Changes to a nanobody against a Bradyrhizobium DUF6894 protein

The target was a DUF6894 domain-containing protein from Bradyrhizobium: MPLYFFRIRNGRYSGCADQASEFADRDLAWKEMTNVCADMAAGIARKLQENSEWNMELLDEAKEPVFRIRITSETFE

The starting nanobody, numbered sequentially along its chain, was: QLQLVESGGGLVQAGGSMRLSCAASRNIRNYEMGWHRQAPGKQRELVAKIFFLATSYADSVKGRFTISRDNTKNTVYLQMNSLKVEDTAVYYCAALDLLDGKEYWGQGTQVTVSS

Structure prediction before any mutation:
């Protein structure tokens, strides 16, 4: 089965689970990633600063991103 | 501030099993949780860690130890099977806040494996 790695990062720190997860296919991997993002949503919203971003990524075995959820805040003049 | 309290340690014969628990003072969903151990005269080493579905183990414990979590009880477990004398150490629960990078540690629980 394909192996994937979770990575969470923003401009100040990076949290990476360095162990792989197995998924039968990419649709299941995407579905699980969105569930994880939903579980973290309130914490992300509470800590998101102006003009910043928060990234959750699923990486393949080569550590290349296959999915990314990015939450950003922008201020306009 | 997150507080972590380990329990379940003690004396066990080689080949036996033991389950450690780590109770957190609040919701642990945003944390990468882990177990570390420190044997006398040695440096602390990572044993296992868990983030949602992803787990990681030190080579020395693979196949024998299992980390798991119960988010409804804010608790992390380490199931230790086929224990060896070399597993004797103080076991520490650790949490890494993935949102701000802060680390939290418990006080440790002693595990002693006798021959």
């Amino acid at each position: 089965m394909p192996l994937y790695f979770f990575r969470i990062r923003n401009g100040r720190y990076s949290g990476c689970a360095d162990q792989a997860s197995e998924f039968a296919d990419r649709d299941l991997a995407w579905k699980e990633m969105t569930n994880v993002c939903a579980d973290m949503a309130a914490g992300i919203a509470r800590k998101l600063q102006e003009n910043s971003e928060w990234n959750m990524e699923l990486l393949d075995e080569a550590k290349e991103p296959v999915f990314r959820i990015r939450i950003t805040s922008e201020t306009f003049e | 501030q997150l507080q972590l309290v380990e329990s379940g340690g003690g004396l066990v014969q080689a080949g036996g099993s033991m389950r450690l628990s780590c109770a957190a003072s609040r919701n642990i969903r945003n944390y990468e949780m882990g177990w570390h151990r420190q044997a006398p005269g040695k440096q602390r080493e990572l044993v296992a860690k868990i983030f949602f579905l992803a787990t990681s183990y030190a080579d020395s414990v693979k196949g024998r130890f299992t980390i798991s979590r119960d988010n409804t009880k804010n608790t992390v477990y380490l199931q230790m099977n086929s224990l060896k004398v070399e597993d004797t150490a103080v076991y520490y629960c650790a949490a890494l806040d993935l949102l701000d990078g802060k680390e939290y540690w418990g006080q440790g629980t002693q595990v002693t494996v006798s021959s």

All structures and binding effects described here were computed predictions rather than measurements.

The first variant, F51Y+T55R+L98A, ranked lower than the starting design, which remained the incumbent. In the binder's CDR2 loop, Phe51 had rested against target Ile8 and Met40, while Thr55 and CDR3's Leu98 made only glancing contact. The variant could not be placed reliably on the target. Burying a hydroxyl among nonpolar groups may have been costly, though the changes were not separated.

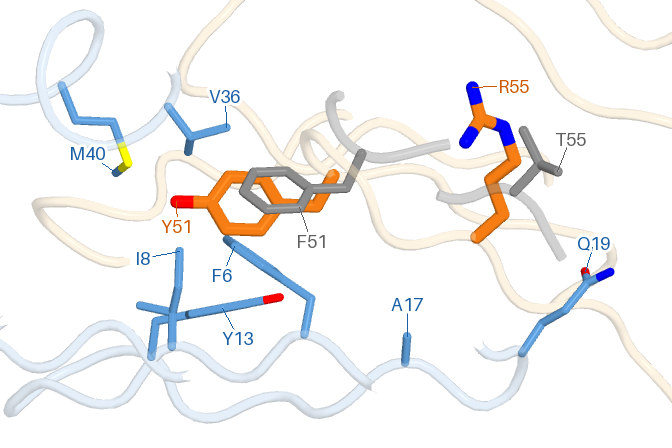
F51Y+T55R near target Ile8, Gln19 and Met40, with old side chains gray, new ones orange and target residues blue. Dashes in these pictures mark polar contacts in a single prediction; the description keeps to bonds found in a majority of the models.

S56T+L98Q+D100Y was predicted to be harmful. Binder Ser56 had touched target Gln19, and Asp100 in CDR3 had formed a salt bridge with target Lys47. Tyrosine cannot supply that charge, but no dependable complex emerged to show which change mattered.

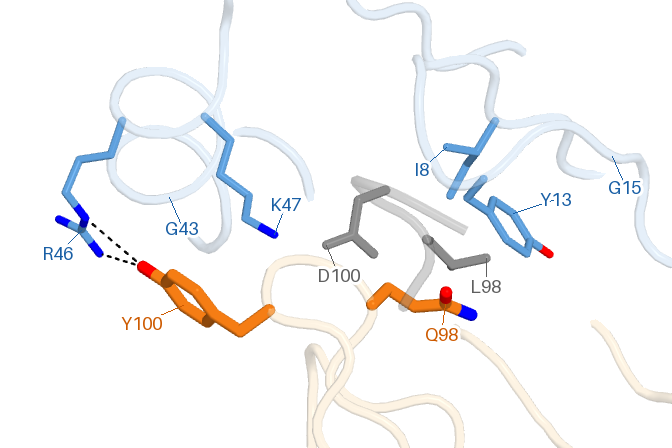
L98Q+D100Y beside target Ile8, Tyr13 and Lys47.

L53M+G101L ranked about level with the incumbent and was not kept. Binder Met53 lay against target Phe23 and Glu32 just as leucine had, as might be expected of a similar nonpolar side chain. In CDR3, Leu101 reached target Arg12 and Tyr13, where glycine had only grazed Tyr13, without net benefit.

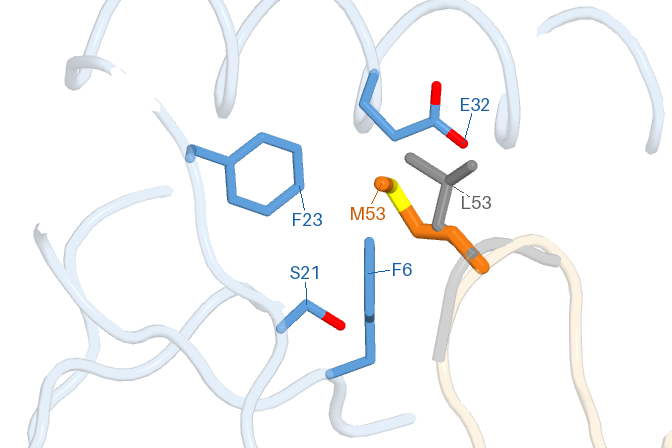
L53M beside target Phe23 and Glu32.

A54M+D100I was predicted to be neutral and was set aside. The binder shifted, and its Met54 met target Phe6 and Ser21, where alanine had made little contact. Binder Ile100 gave up the salt bridge to target Lys47. Either that bridge was dispensable or the new packing offset its loss.

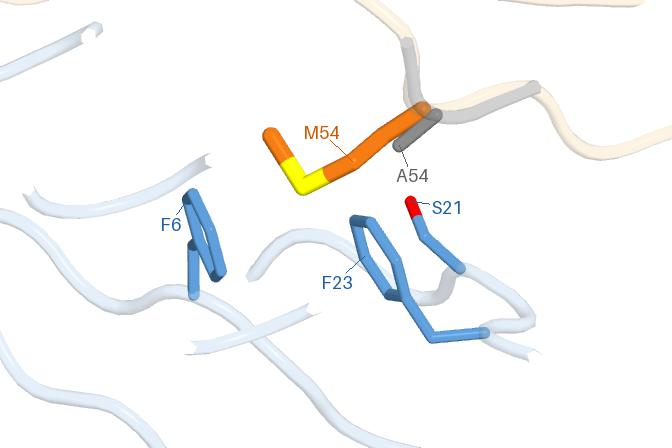
A54M near target Phe6, Ser21 and Phe23, with the old binder laid onto the new pose.

By the model, N30R+L53D was less likely to bind. Asn30 in the binder's CDR1 had only brushed the target, whereas Leu53 had leaned on target Phe23 and Glu32. An aspartate there would plausibly lose the nonpolar contact and repel the glutamate, although no reliable structure was available to check this.

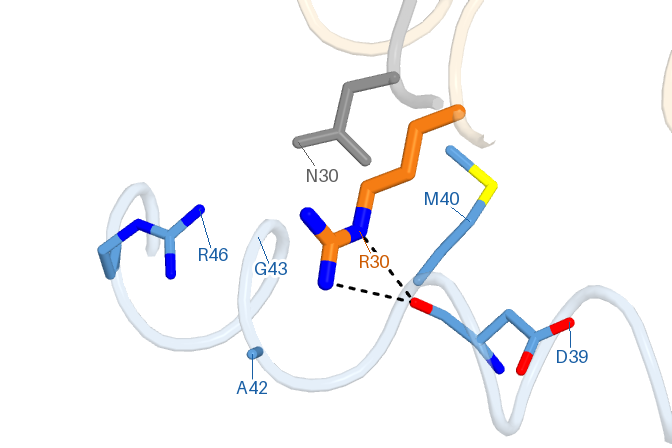
N30R near target Asp39, Met40 and Gly43.

I50S+F52Y+L99M was predicted to be harmless, leaving the incumbent in place. Binder Tyr52 kept phenylalanine's contacts with target Val36 and Asp39 and hydrogen-bonded to the latter, but lost Met40. Binder Met99 retained target Met40, Ile44 and Trp54 from leucine's broader patch, suggesting that another flexible nonpolar residue could serve there. Neither residue at position 50 made steady contact.

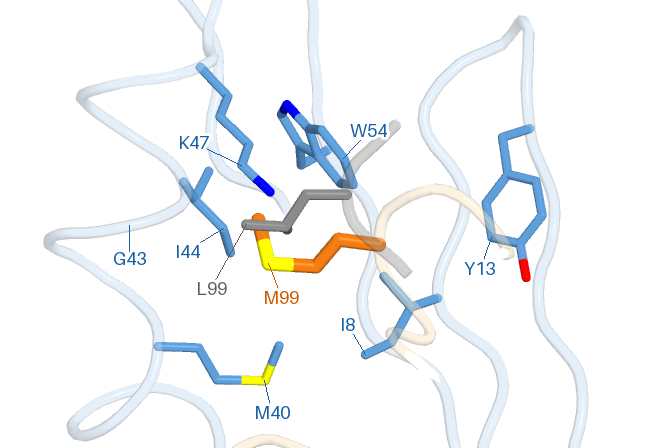
L99M among target Met40, Ile44 and Trp54.

F51I+L98Y+L99H ranked lower. Binder Leu99 had nestled against target Met40, Gly43, Ile44, Lys47 and Trp54, a largely nonpolar surface that probably suits histidine poorly. Losing the binder's Phe51 ring could also have contributed, and the variant's placement was too uncertain to distinguish these explanations.

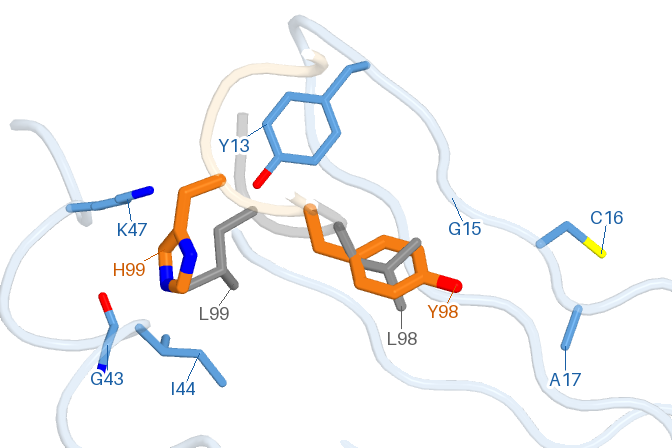
L98Y+L99H near target Tyr13, Ile44 and Lys47, with the variant laid onto the earlier design's pose.

With L53K+T55I+L98Y, the ranking was essentially unchanged. Binder Lys53 traded contact with target Phe23 for a salt bridge to target Glu32, and Tyr98 settled onto target Ile8 and Gly15, which leucine had only skimmed. Position 55 stayed peripheral. These plausible contacts brought no overall gain, so the starting design stayed.

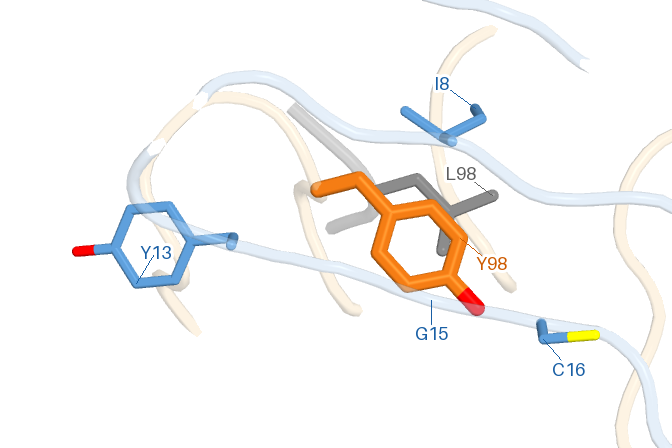
L98Y beside target Ile8, Tyr13 and Gly15.

F52R+L96F+G101F ranked higher and became the incumbent. Binder Arg52 still touched target Val36 and now formed a salt bridge with Asp39. In CDR3, Phe96 reached target Gly15, where leucine had made no steady contact, and Phe101 spread across target Ile8, Arg9, Asn10, Tyr13 and Trp54, a surface glycine had left almost untouched. Charge pairing and aromatic packing probably both helped, but neither was tested alone.

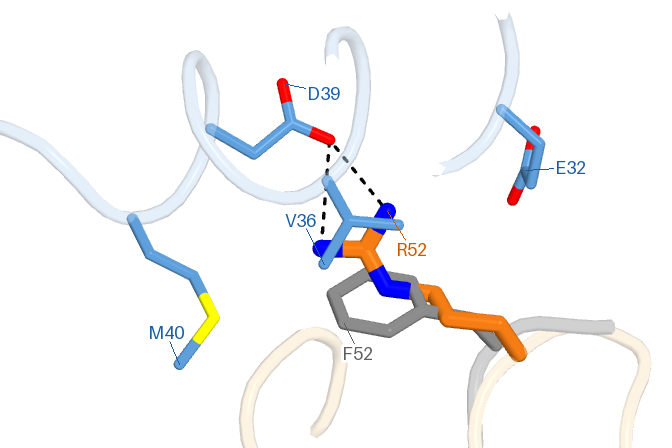
F52R beside target Glu32, Val36 and Asp39.

I50T+F51Y+F101Y was predicted to be strongly deleterious. In the new incumbent, Phe51 lay against target Ile8, Cys16 and Val36, Phe101 covered the patch around target Tyr13 and Trp54, and Ile50 was marginal. No credible complex was found. The added hydroxyls may have been crowded or buried without hydrogen-bond partners.

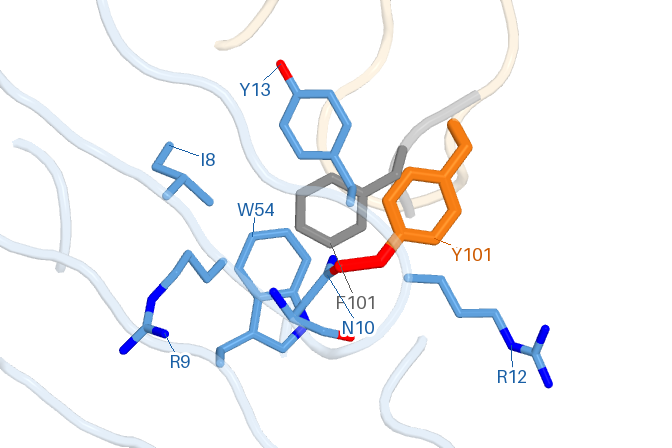
F101Y among target Ile8, Asn10, Tyr13 and Trp54.

N30T+A54F+L98Y was predicted to be beneficial, and all three changes were carried forward. Binder Phe54 extended alanine's contact with target Gln19 to Phe6, Ala20, Ser21, Phe23, Glu32 and Leu58. Binder Thr30 added target Asp39 to its Met40 contact, while Tyr98 kept target Ile8 and exchanged Cys16 and Trp54 for Tyr13 and Met40. Fuller packing was a plausible cause, with the credit unresolved.

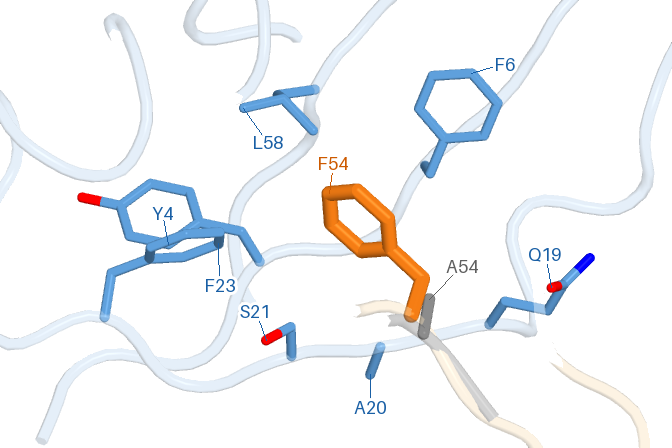
A54F among target Phe6, Gln19, Phe23 and Leu58.

T55I+S56N ranked below this incumbent. Binder Thr55 had shared a backbone hydrogen bond with target Ala20, and Ser56 had bonded to the backbone of target Asp18. Both bonds disappeared, leaving Ile55 grazing target Ser21 and Asn56 against target Gln19. Because hydrogen bonds need close alignment, the larger side chains may have hurt by displacing this stretch of CDR2.

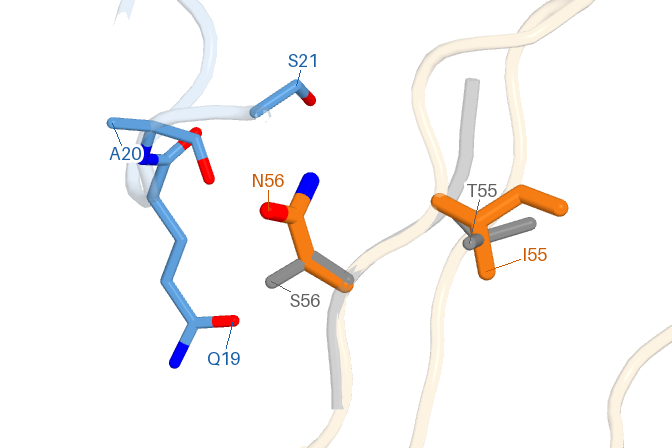
T55I+S56N near target Gln19, Ala20 and Ser21, with the old binder laid onto the new pose.

The model made I50H+R52Y+Y98L less likely to bind. Binder Arg52 had by now paired with both Glu32 and Asp39 on the target helix, and tyrosine replaced those salt bridges with a hydrogen bond to Asp39. Binder Leu98 held only target Ile8, His50 made no steady contact, and Lys49 lost its bridge to target Asp18. Weaker charge pairing likely contributed.

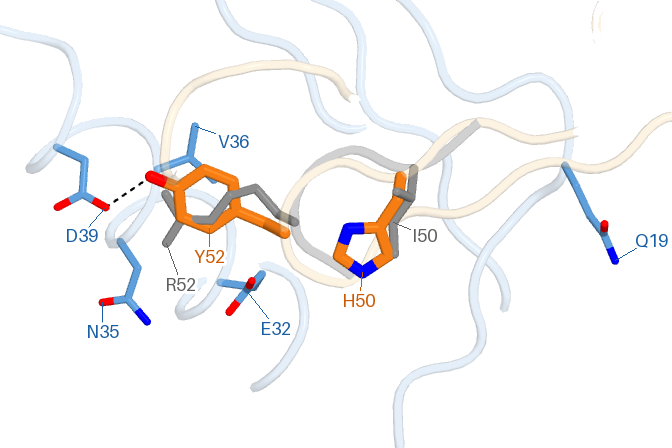
I50H+R52Y near target Gln19, Glu32, Val36 and Asp39.

I50N+Y98R+D100F ranked far lower. Binder Ile50 and Asp100 had been at the fringe of the interface, whereas Tyr98 had lain on target Ile8, Tyr13 and Met40. Putting a charge on that nonpolar patch was a likely liability, though the variant yielded no trustworthy structure.

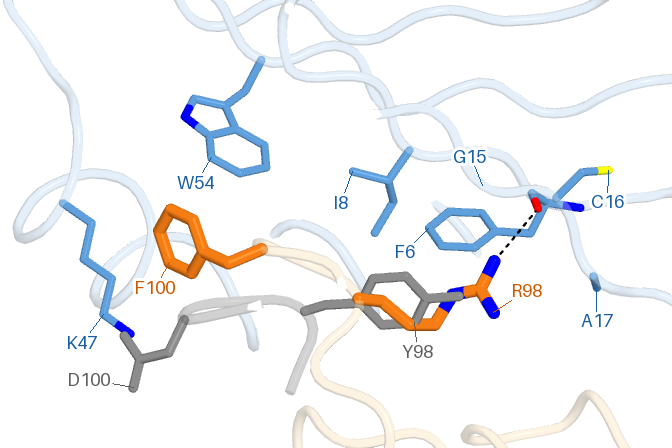
Y98R+D100F near target Phe6, Ile8, Lys47 and Trp54.

L53R+F54A was predicted to be helpful and became the incumbent. Binder Arg53 kept only target Phe23 among leucine's partners, and Ala54 retained just target Gln19, Ala20 and Ser21. These local losses did not explain the gain. Elsewhere, binder Phe51 reached target Met40 and Tyr98 reached target Phe6 and Gly15, so the loops may have settled more favorably. The large ring at position 54 was evidently dispensable here.

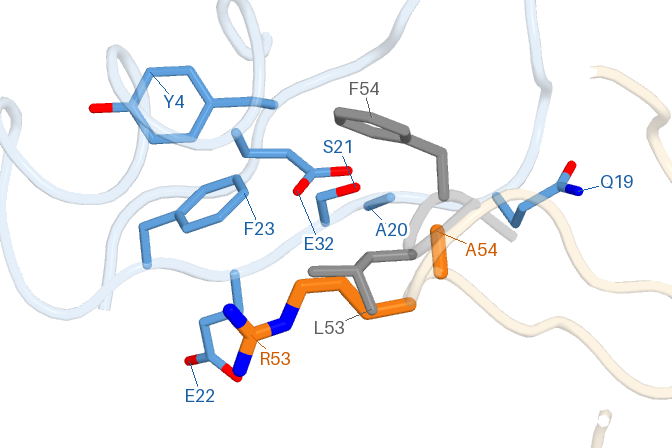
L53R+F54A beside target Gln19, Ser21, Phe23 and Glu32.

R52N+L99N+F101Y was much less likely to bind, by the model. It removed the binder charge that paired with target Glu32 and Asp39, put a polar amide where Leu99 had met target Met40 and Ile44, and added a hydroxyl to the ring facing target Tyr13 and Trp54. Any of these could have hurt, and no convincing arrangement was found.

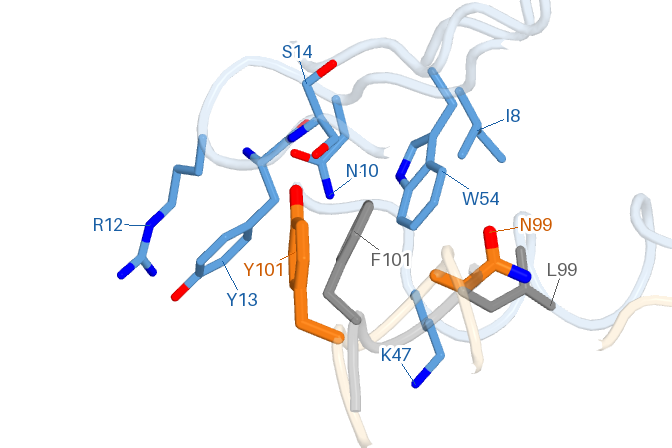
L99N+F101Y near target Tyr13, Lys47 and Trp54, with the variant laid onto the earlier design's pose.

The best design overall carried N30T+F52R+L53R+L96F+L98Y+G101F and ranked far higher than the start, with moderate confidence in its predicted interface: QLQLVESGGGLVQAGGSMRLSCAASRNIRTYEMGWHRQAPGKQRELVAKIFRRATSYADSVKGRFTISRDNTKNTVYLQMNSLKVEDTAVYYCAAFDYLDFKEYWGQGTQVTVSS

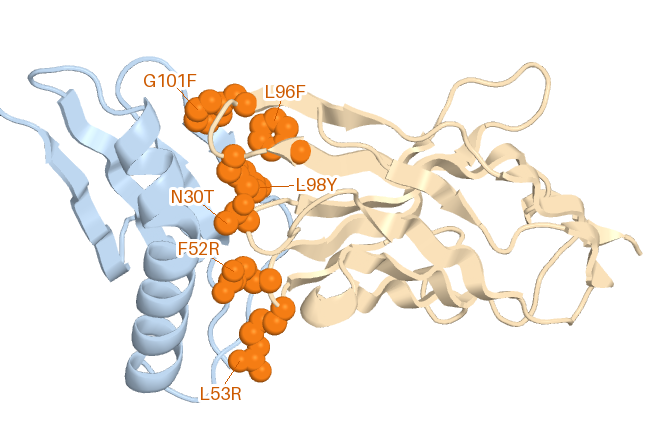
The whole final complex, with the target pale blue, the binder pale orange and side chains that differ from the start as orange spheres.

The predictions favored a binder that paired with the target's acidic residues while covering its nonpolar surface. Binder Arg52 bridged target Glu32 and Asp39, supported by binder Arg29 at Asp39 and binder Lys49 at target Asp18. For packing, they favored binder Phe51 against target Phe6 and Met40, Tyr98 against target Phe6 and Ile8, leucine or perhaps methionine at 99 against target Met40 and Ile44, and Phe101 against target Tyr13 and Trp54. Binder position 53 accepted nonpolar or positive side chains, position 54 did not need bulk, and Thr55 and Ser56 were best kept. With the caution that every change came in combination, the predictions argued against tyrosine at binder positions 51 and 101, an acid at 53, arginine at 98, polar residues at 99 and giving up the positive charge at 52.